Edits to a minibinder against Cryptococcus CPL1

The target is protein CPL1 from Cryptococcus neoformans var. grubii serotype A.

Target sequence: APAGVDPPSKLQPRAPQPSRRMGATKRSKKIEPLKKKDYSSFLCPGGSVACPIPGDEVSPSSVEALEKSLNSLADWFKVGFECVELETELNSCGGCLALGSGQDCALIENARTTGCENGSCQVYSCFDGYVVSPDRTSCVKRGSTIPATPVTAVNVEEFVADDQLPFGQ

Starting binder sequence: QLSRRERLRLRNPKAYLITPSGRIVEAEFSVRGNRFRFRALEDVEFEGFSIRWYYDPDENRLYRYIQQ

This is the structural model for those sequences.
Amino acid sequence: APAGVDPPSKLQPRAPQPSRRMGATKRSKKIEPLKKKDYSSFLCPGGSVACPIPGDEVSPSSVEALEKSLNSLADWFKVGFECVELETELNSCGGCLALGSGQDCALIENARTTGCENGSCQVYSCFDGYVVSPDRTSCVKRGSTIPATPVTAVNVEEFVADDQLPFGQ
Amino acid sequence: QLSRRERLRLRNPKAYLITPSGRIVEAEFSVRGNRFRFRALEDVEFEGFSIRWYYDPDENRLYRYIQQ
Repeated sequence: APAGVDPPSKLQPRAPQPSRRMGATKRSKKIEPLKKKDYSSFLCPGGSVACPIPGDEVSPSSVEALEKSLNSLADWFKVGFECVELETELNSCGGCLALGSGQDCALIENARTTGCENGSCQVYSCFDGYVVSPDRTSCVKRGSTIPATPVTAVNVEEFVADDQLPFGQ
Repeated sequence: QLSRRERLRLRNPKAYLITPSGRIVEAEFSVRGNRFRFRALEDVEFEGFSIRWYYDPDENRLYRYIQQ
């Protein structure tokens, strides 16, 4: 009967009731993920990682403060987060910048083109006067001596992830 | 066909977080590049370990439900 539903307001949407399976769908999983600050599987679809939205500057003290403040699912919604594919995201490659990890591949000095492959920044070309380092992680001045670090050739396929939200259409 | 991310970016829905107690909280939702952001616009306190979400195309609203 619809009599059990509160009247809708302009700011209070009516909650749909999909086929819910409390406990029947996710059997035997402990609640450990919520206590270990690994909330990505709850916050983000498709294996994306939840990265807190960074403040004005990222420093060791801001990282420590943020890590201490993210103790519950509610904290994550309060701080705000982005869902990031860390293996391919150019501007947060391999980790969350707000947490002092990963790298913004677009900021590699003297690089003309870069990408994020398997969670690591790769340099594909450099501006004039620079050459790609042997490990493809930087641009070095032409004629510079570089420690020999063999780097296998990497096929670069720009990965454009389709948004795979958990709800069906 | 447009990806779900691109459709949500173009629709720019109002977003809401539904707490386990049924409290409805407005939220910021936006798409930036190939990722999206979500943040509650009010202080929230709850415990939960299950999240579902639903997009209502008729009202252009996005809901995130938190359950214990």

All structures and changes in binding described here come from computation, not measurement.

1. Problem: Binder Phe49, in strand 4, rests against target Leu34. What does F49V do? Solution: The edit is predicted to be tolerated, and the starting design remains the incumbent, the best so far. The binder shifts and Val49 meets target Val5 and Phe42, suggesting that the ring is dispensable.

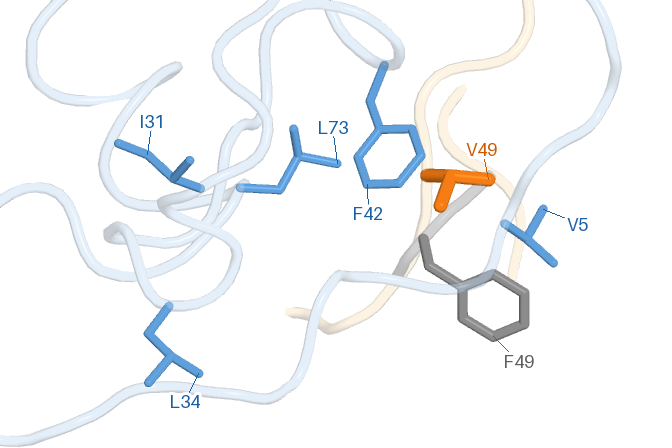
F49V, with the old side chain gray, the new one orange and target residues, including Val5, Leu34 and Phe42, blue. In every panel, a dashed line is a polar contact in that particular model; the text goes by what most predictions agree on, which may be fewer bonds.

2. Problem: Binder Arg35, in strand 3, forms a salt bridge with target Glu82, while Arg61, in strand 5, hydrogen-bonds to the backbone of target Lys10. How does R35N/R61I fare? Solution: The modelled interaction gets stronger, and this becomes the incumbent. Asn35 hydrogen-bonds to target Glu82 and Glu89, while Ile61 has no steady partner. Either edit could be responsible.

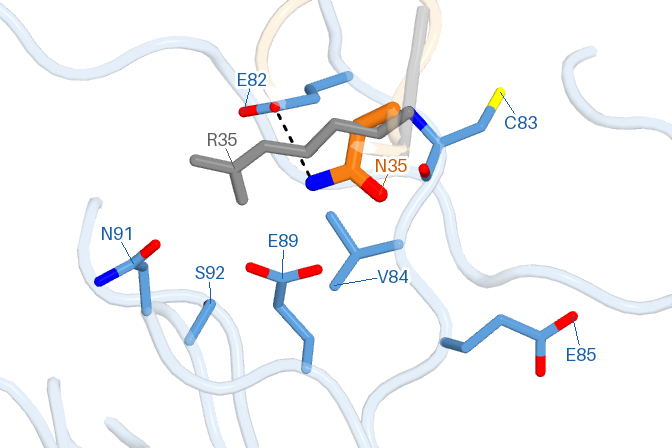
R35N beside target Glu82, Cys83, Val84 and Glu89.

3. Problem: In strand 3, binder Asn35 bonds to those two glutamates, and Ala40 touches target Phe77 and shares a backbone hydrogen bond with it. What follows from N35Y/A40I? Solution: The variant is predicted to bind more weakly. Tyr35 hydrogen-bonds only to target Glu89, and Ile40 adds contact with target Lys78. The extra bulk may displace the strand, which loses its backbone bond to target Cys83.

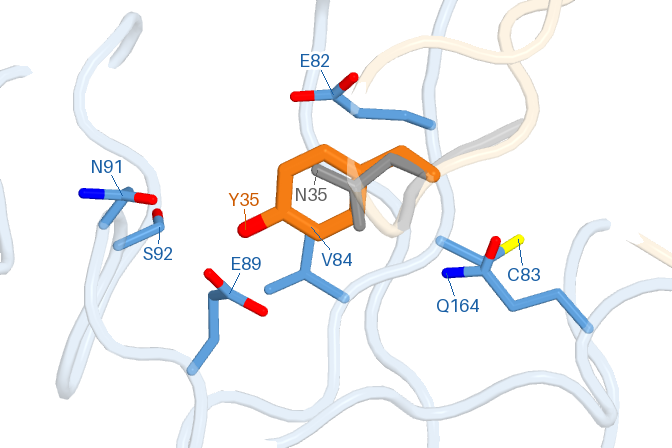
N35Y near target Glu82 and Glu89, with the old binder laid onto the new pose.

4. Problem: Binder loop residue Phe46 lies against target Leu73 and Ala74, while Arg52, in strand 4, has no steady contact. What does F46I/R52Y do? Solution: The modelled interaction gets much weaker. Ile46 keeps both partners and Tyr52 reaches target Met22 through Ala24, but binder Arg37, Ala40 and Val44 lose packing. The rearrangement may cost more than the new contacts return.

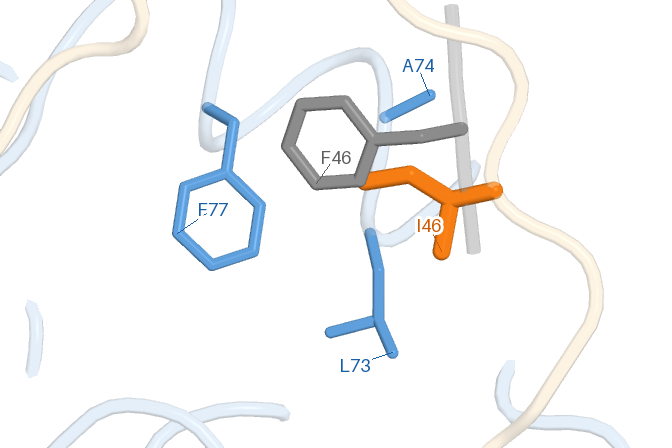
F46I beside target Leu73, Ala74 and Phe77.

5. Problem: In the incumbent, binder Phe49 touches target Ile31, Glu32 and Pro33. How does F49D compare? Solution: It is predicted to be damaging, though with some doubt. Asp49 forms a salt bridge with target Lys37, which perhaps fails to repay the lost packing.

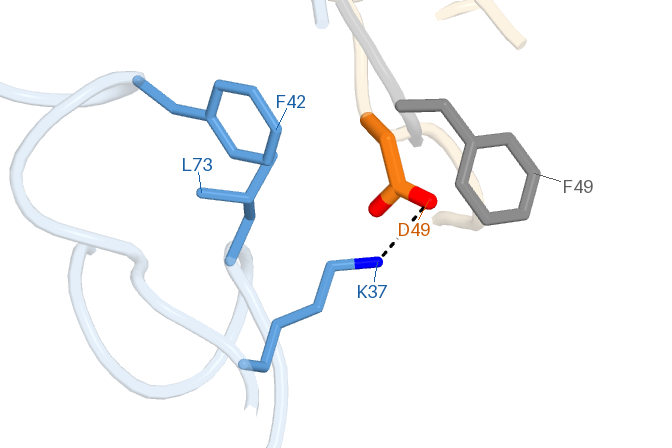
F49D near target Lys37 and Phe42, with the old binder laid onto the new pose.

6. Problem: Binder Ile51, in strand 4, nestles among target Phe42, Leu43, Leu73 and Phe77. What happens with I51W? Solution: A weaker binder is expected. Trp51 leaves this hydrophobic cluster for target Arg21 as the pose moves, suggesting that its ring is too large to fit.

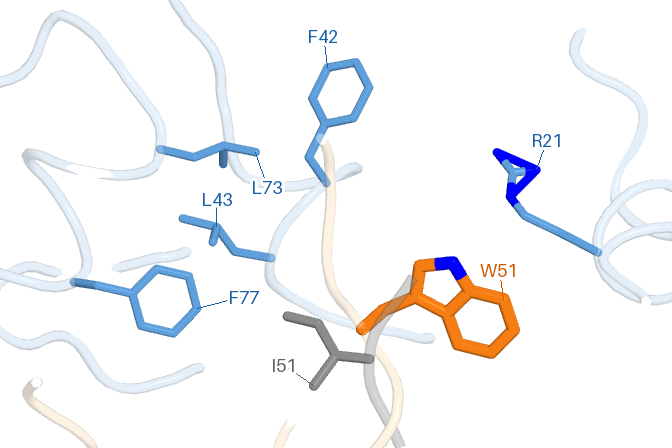
I51W with target Arg21, Phe42, Leu43, Leu73 and Phe77.

7. Problem: Binder Asn35 bonds to target Glu82 and Glu89, and binder Ile61 lacks a steady partner. What comes of N35Y/I61E? Solution: This step is predicted to be severely damaging. The binder cannot be placed reliably, so there are no contacts to explain the loss.

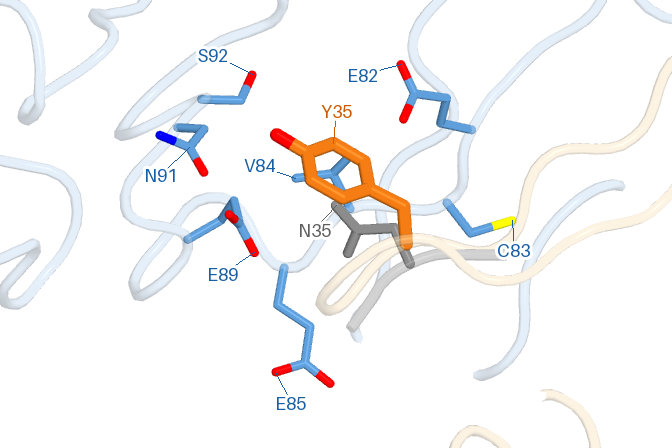
N35Y with target Glu82, Val84 and Glu89.

8. Problem: Binder Phe38, in strand 3, contacts target Phe77 and Phe81 and pairs with the latter's backbone. What does F38T do? Solution: The modelled interaction weakens. Thr38 keeps those contacts, but binder Phe36 loses its backbone bond to target Cys83. A small polar side chain probably covers this aromatic surface less well.

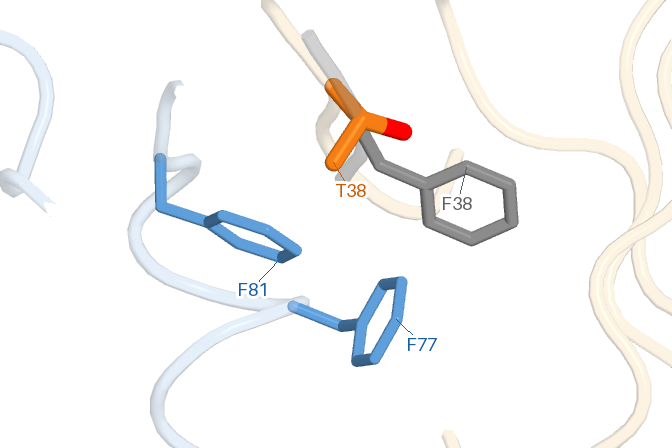
F38T beside target Phe77 and Phe81.

9. Problem: Binder Ile51 sits in the target's hydrophobic cluster, and Arg64, in strand 5, hydrogen-bonds to the backbone of target Leu43. How does I51S/R64Y fare? Solution: The variant is expected to be a weaker binder. Tyr64 keeps that bond and touches target Phe77, while Ser51 only bonds to the backbone of target Phe42. Lost hydrophobic packing is a plausible cause, though neither edit is isolated.

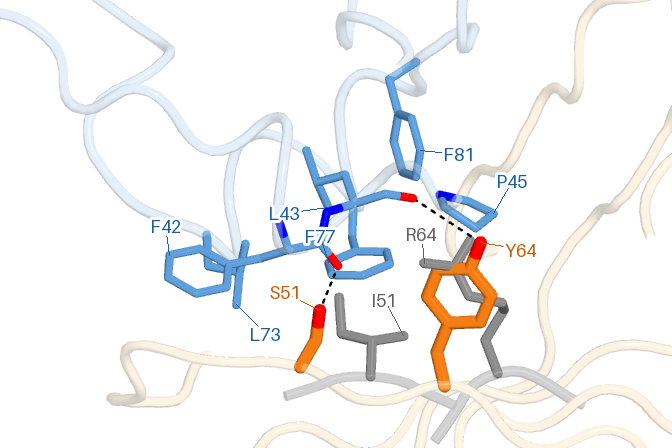
I51S/R64Y among target Phe42, Leu43, Leu73 and Phe77.

10. Problem: Binder Phe46 touches target Leu73 and Ala74, and binder Phe49 touches target Ile31 through Pro33. What follows from F46V/F49T? Solution: Predicted binding is about the same, so the incumbent stays. Val46 keeps its partners and adds target Phe42 and Phe77, while Thr49 just grazes that same Phe42. Neither binder ring seems essential.

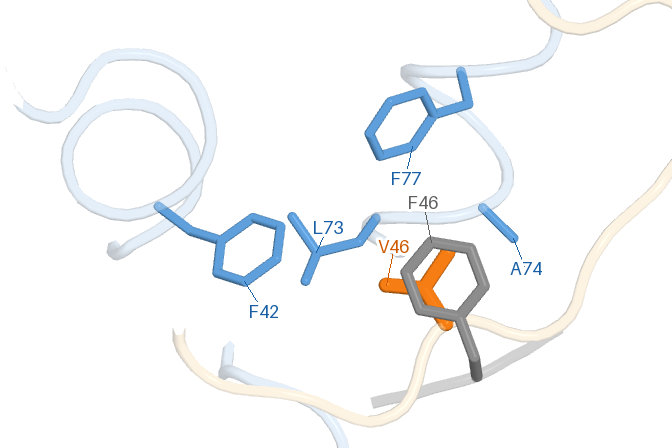
F46V near target Phe42, Leu73, Ala74 and Phe77, with the old binder laid onto the new pose.

11. Problem: Binder Trp53 and Gln67, in strands 4 and 5, make no steady target contact. What does W53M/Q67Y do? Solution: The pair is predicted to be tolerated but is not carried forward. Met53 finds no partner and Tyr67 only brushes target Ala15 and Pro16, probably too lightly to matter.

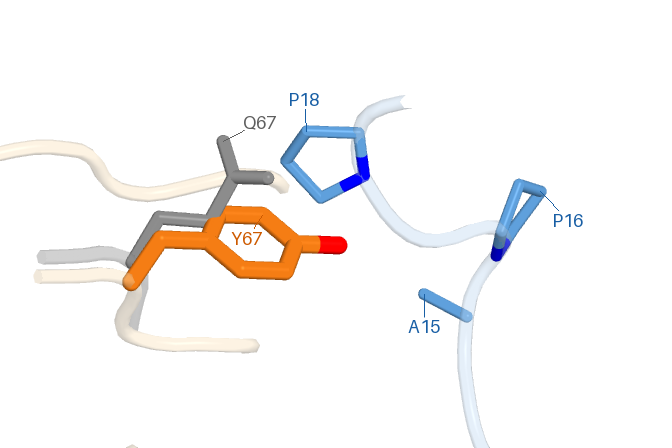
Q67Y near target Ala15, Pro16 and Pro18.

12. Problem: Binder Arg4, in helix 1, has no steady partner on the target. How does R4L compare? Solution: It is predicted to bind more tightly and becomes the incumbent. Leu4 also lacks a steady partner, although the pose shifts and binder Arg64 gains a bond to the backbone of target Phe42. The contacts do not clearly explain the gain.

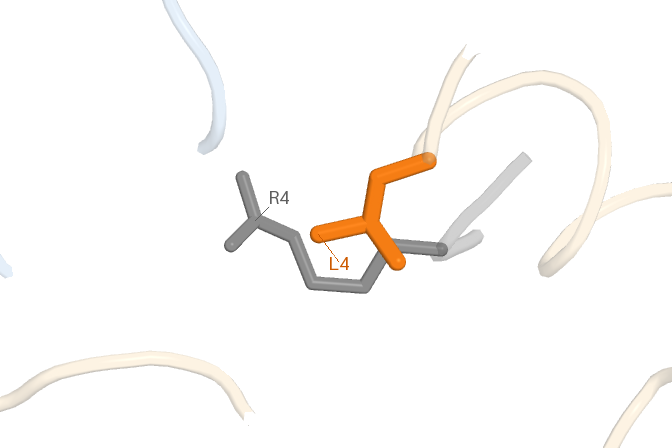
R4L, with no target residue near enough to draw.

13. Problem: Binder Phe36, in strand 3, lies against target Pro45 and pairs with the backbone of target Cys83. What happens with F36K? Solution: A far weaker binder is expected. Lys36 keeps the backbone bond but loses the proline contact, and neighbouring Asn35 loses some packing. A flexible, charged side chain probably suits this nonpolar spot poorly.

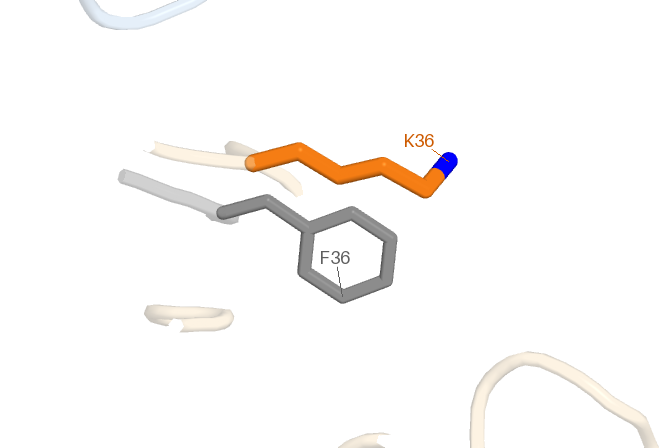
F36K, with the old binder laid onto the new pose and no target residue near enough to draw.

14. Problem: Binder loop residue Glu45 forms a salt bridge with target Lys78. What does E45D do? Solution: The modelled interaction probably gets weaker. Asp45 has no steady contact, perhaps because it is one carbon too short to reach the lysine.

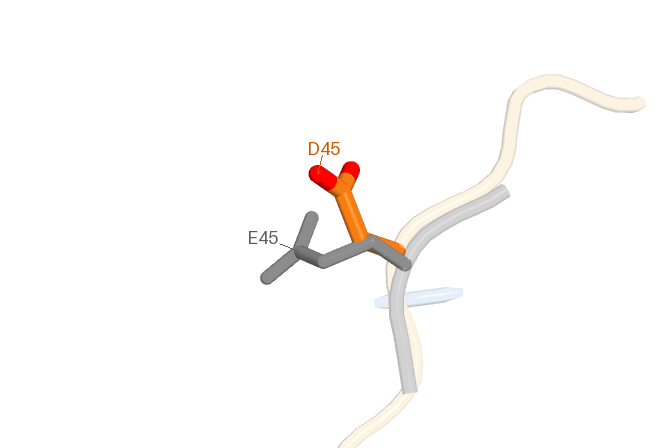
E45D, with the old binder laid onto the new pose and no target residue near enough to draw.

15. Problem: Binder Asn35 hydrogen-bonds to target Glu82 and Glu89, and binder Arg64 to the backbones of target Phe42 and Leu43. What comes of N35R/R64I? Solution: This step is predicted to be advantageous, and both edits enter the incumbent. Arg35 forms salt bridges with both glutamates, and Ile64 settles against target Phe77. Charge pairing and hydrophobic contact may both help, but their shares cannot be separated.

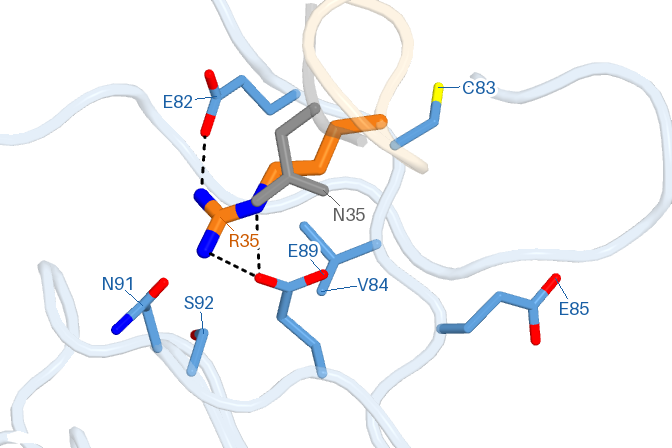
N35R beside target Glu82, Val84 and Glu89.

16. Problem: Binder Arg35 pairs with target Glu82 and Glu89, and binder Ala40 sits against target Phe77. How does R35Y/A40I fare? Solution: The variant is predicted to bind much more weakly. Tyr35 trades both salt bridges for a hydrogen bond to target Glu89, and Ile40 adds contact with target Lys78. Lost charge and added bulk may together unsettle the binder, whose Leu8 and Phe38 leave target Pro45.

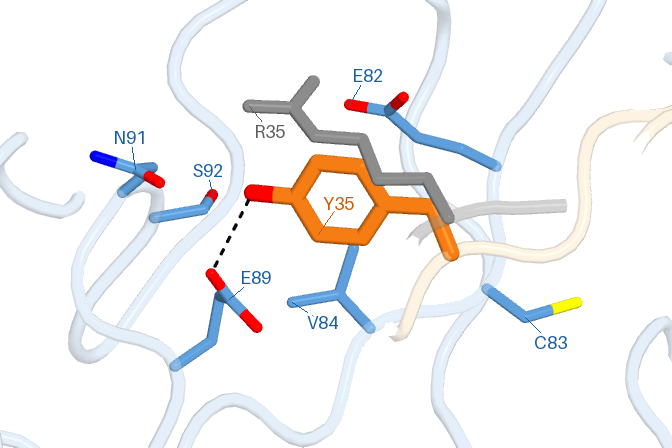
R35Y near target Glu82 and Glu89, with the old binder laid onto the new pose.

17. Problem: Besides its two salt bridges, binder Arg35 touches target Val84. What does R35Y do alone? Solution: The modelled interaction gets weaker. Tyr35 touches the same three residues without the salt bridges, suggesting that charge matters here. The loss is smaller than in step 16, so A40I probably added harm there.

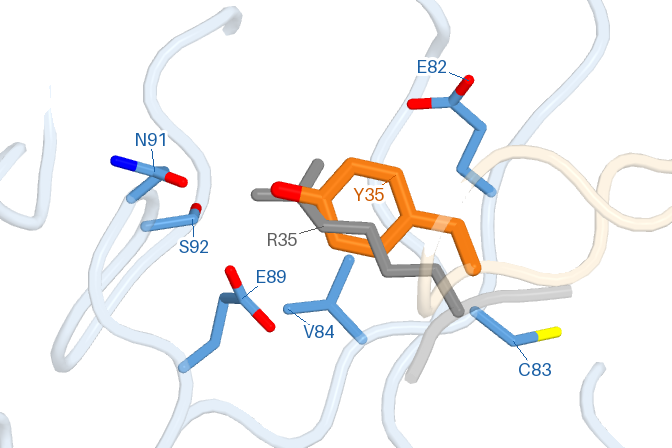
R35Y beside target Glu82, Val84 and Glu89.

18. Problem: Binder Phe46 still rests on target Leu73 and Ala74, and binder Arg52 still lacks a steady contact. What does F46I/R52Y do to this incumbent? Solution: It is predicted to be damaging. Ile46 adds target Phe77 and Tyr52 meets target Ala15, but binder Leu8 and Phe36 come away from target Pro45. As in step 4, the shifted pose may be the cause, and neither edit can be blamed alone.

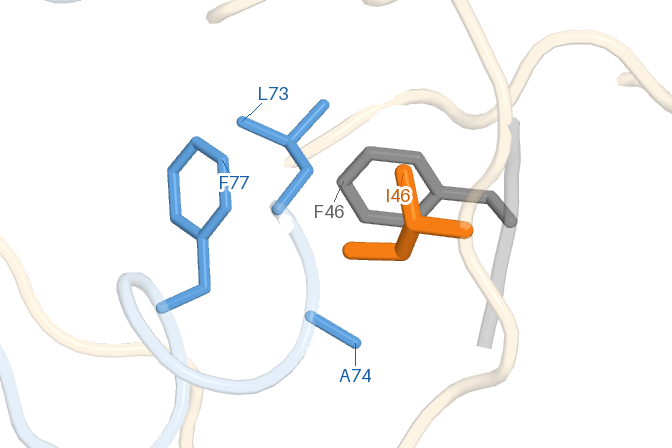
F46I near target Leu73, Ala74 and Phe77, with the old binder laid onto the new pose.

The best design overall comes from step 15 and is predicted to bind far more tightly than the start, with a confidently modelled interface. Its net edits are R4L/R61I/R64I, since position 35 returns to arginine.

Final binder sequence: QLSLRERLRLRNPKAYLITPSGRIVEAEFSVRGNRFRFRALEDVEFEGFSIRWYYDPDENILYIYIQQ

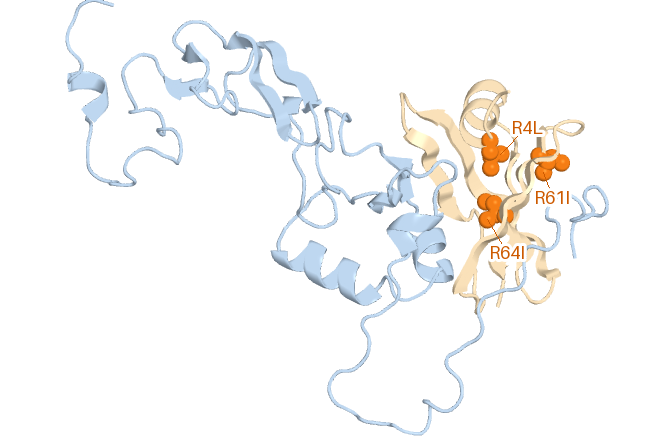
The final complex, with the target pale blue, the binder pale orange and side chains that differ from the start as orange spheres.

The predictions favor a binder whose strand 3 pairs with the target backbone, through binder Phe36, Phe38 and Ala40 bonding to target Cys83, Phe81 and Phe77, respectively. Along that strand they favor phenylalanine at 36 and 38, probably a small residue at 40, and arginine or asparagine at 35 facing target Glu82 and Glu89. Binder Arg37 adds another salt bridge to target Glu82, and glutamate seems preferable to aspartate at binder position 45, opposite target Lys78.

They also favor medium-sized hydrophobic side chains against target Leu43, Leu73 and Phe77, supplied by binder Ile51, Ile64 and Ile66. In the final model, binder Leu4 and Leu8 help cover target Pro45. Binder positions 46 and 49 can accept some smaller residues. The predictions argue against tyrosine at binder position 35, lysine at 36, threonine at 38, tryptophan at 51, the pairs F46I/R52Y and I51S/R64Y, and probably aspartate at 49.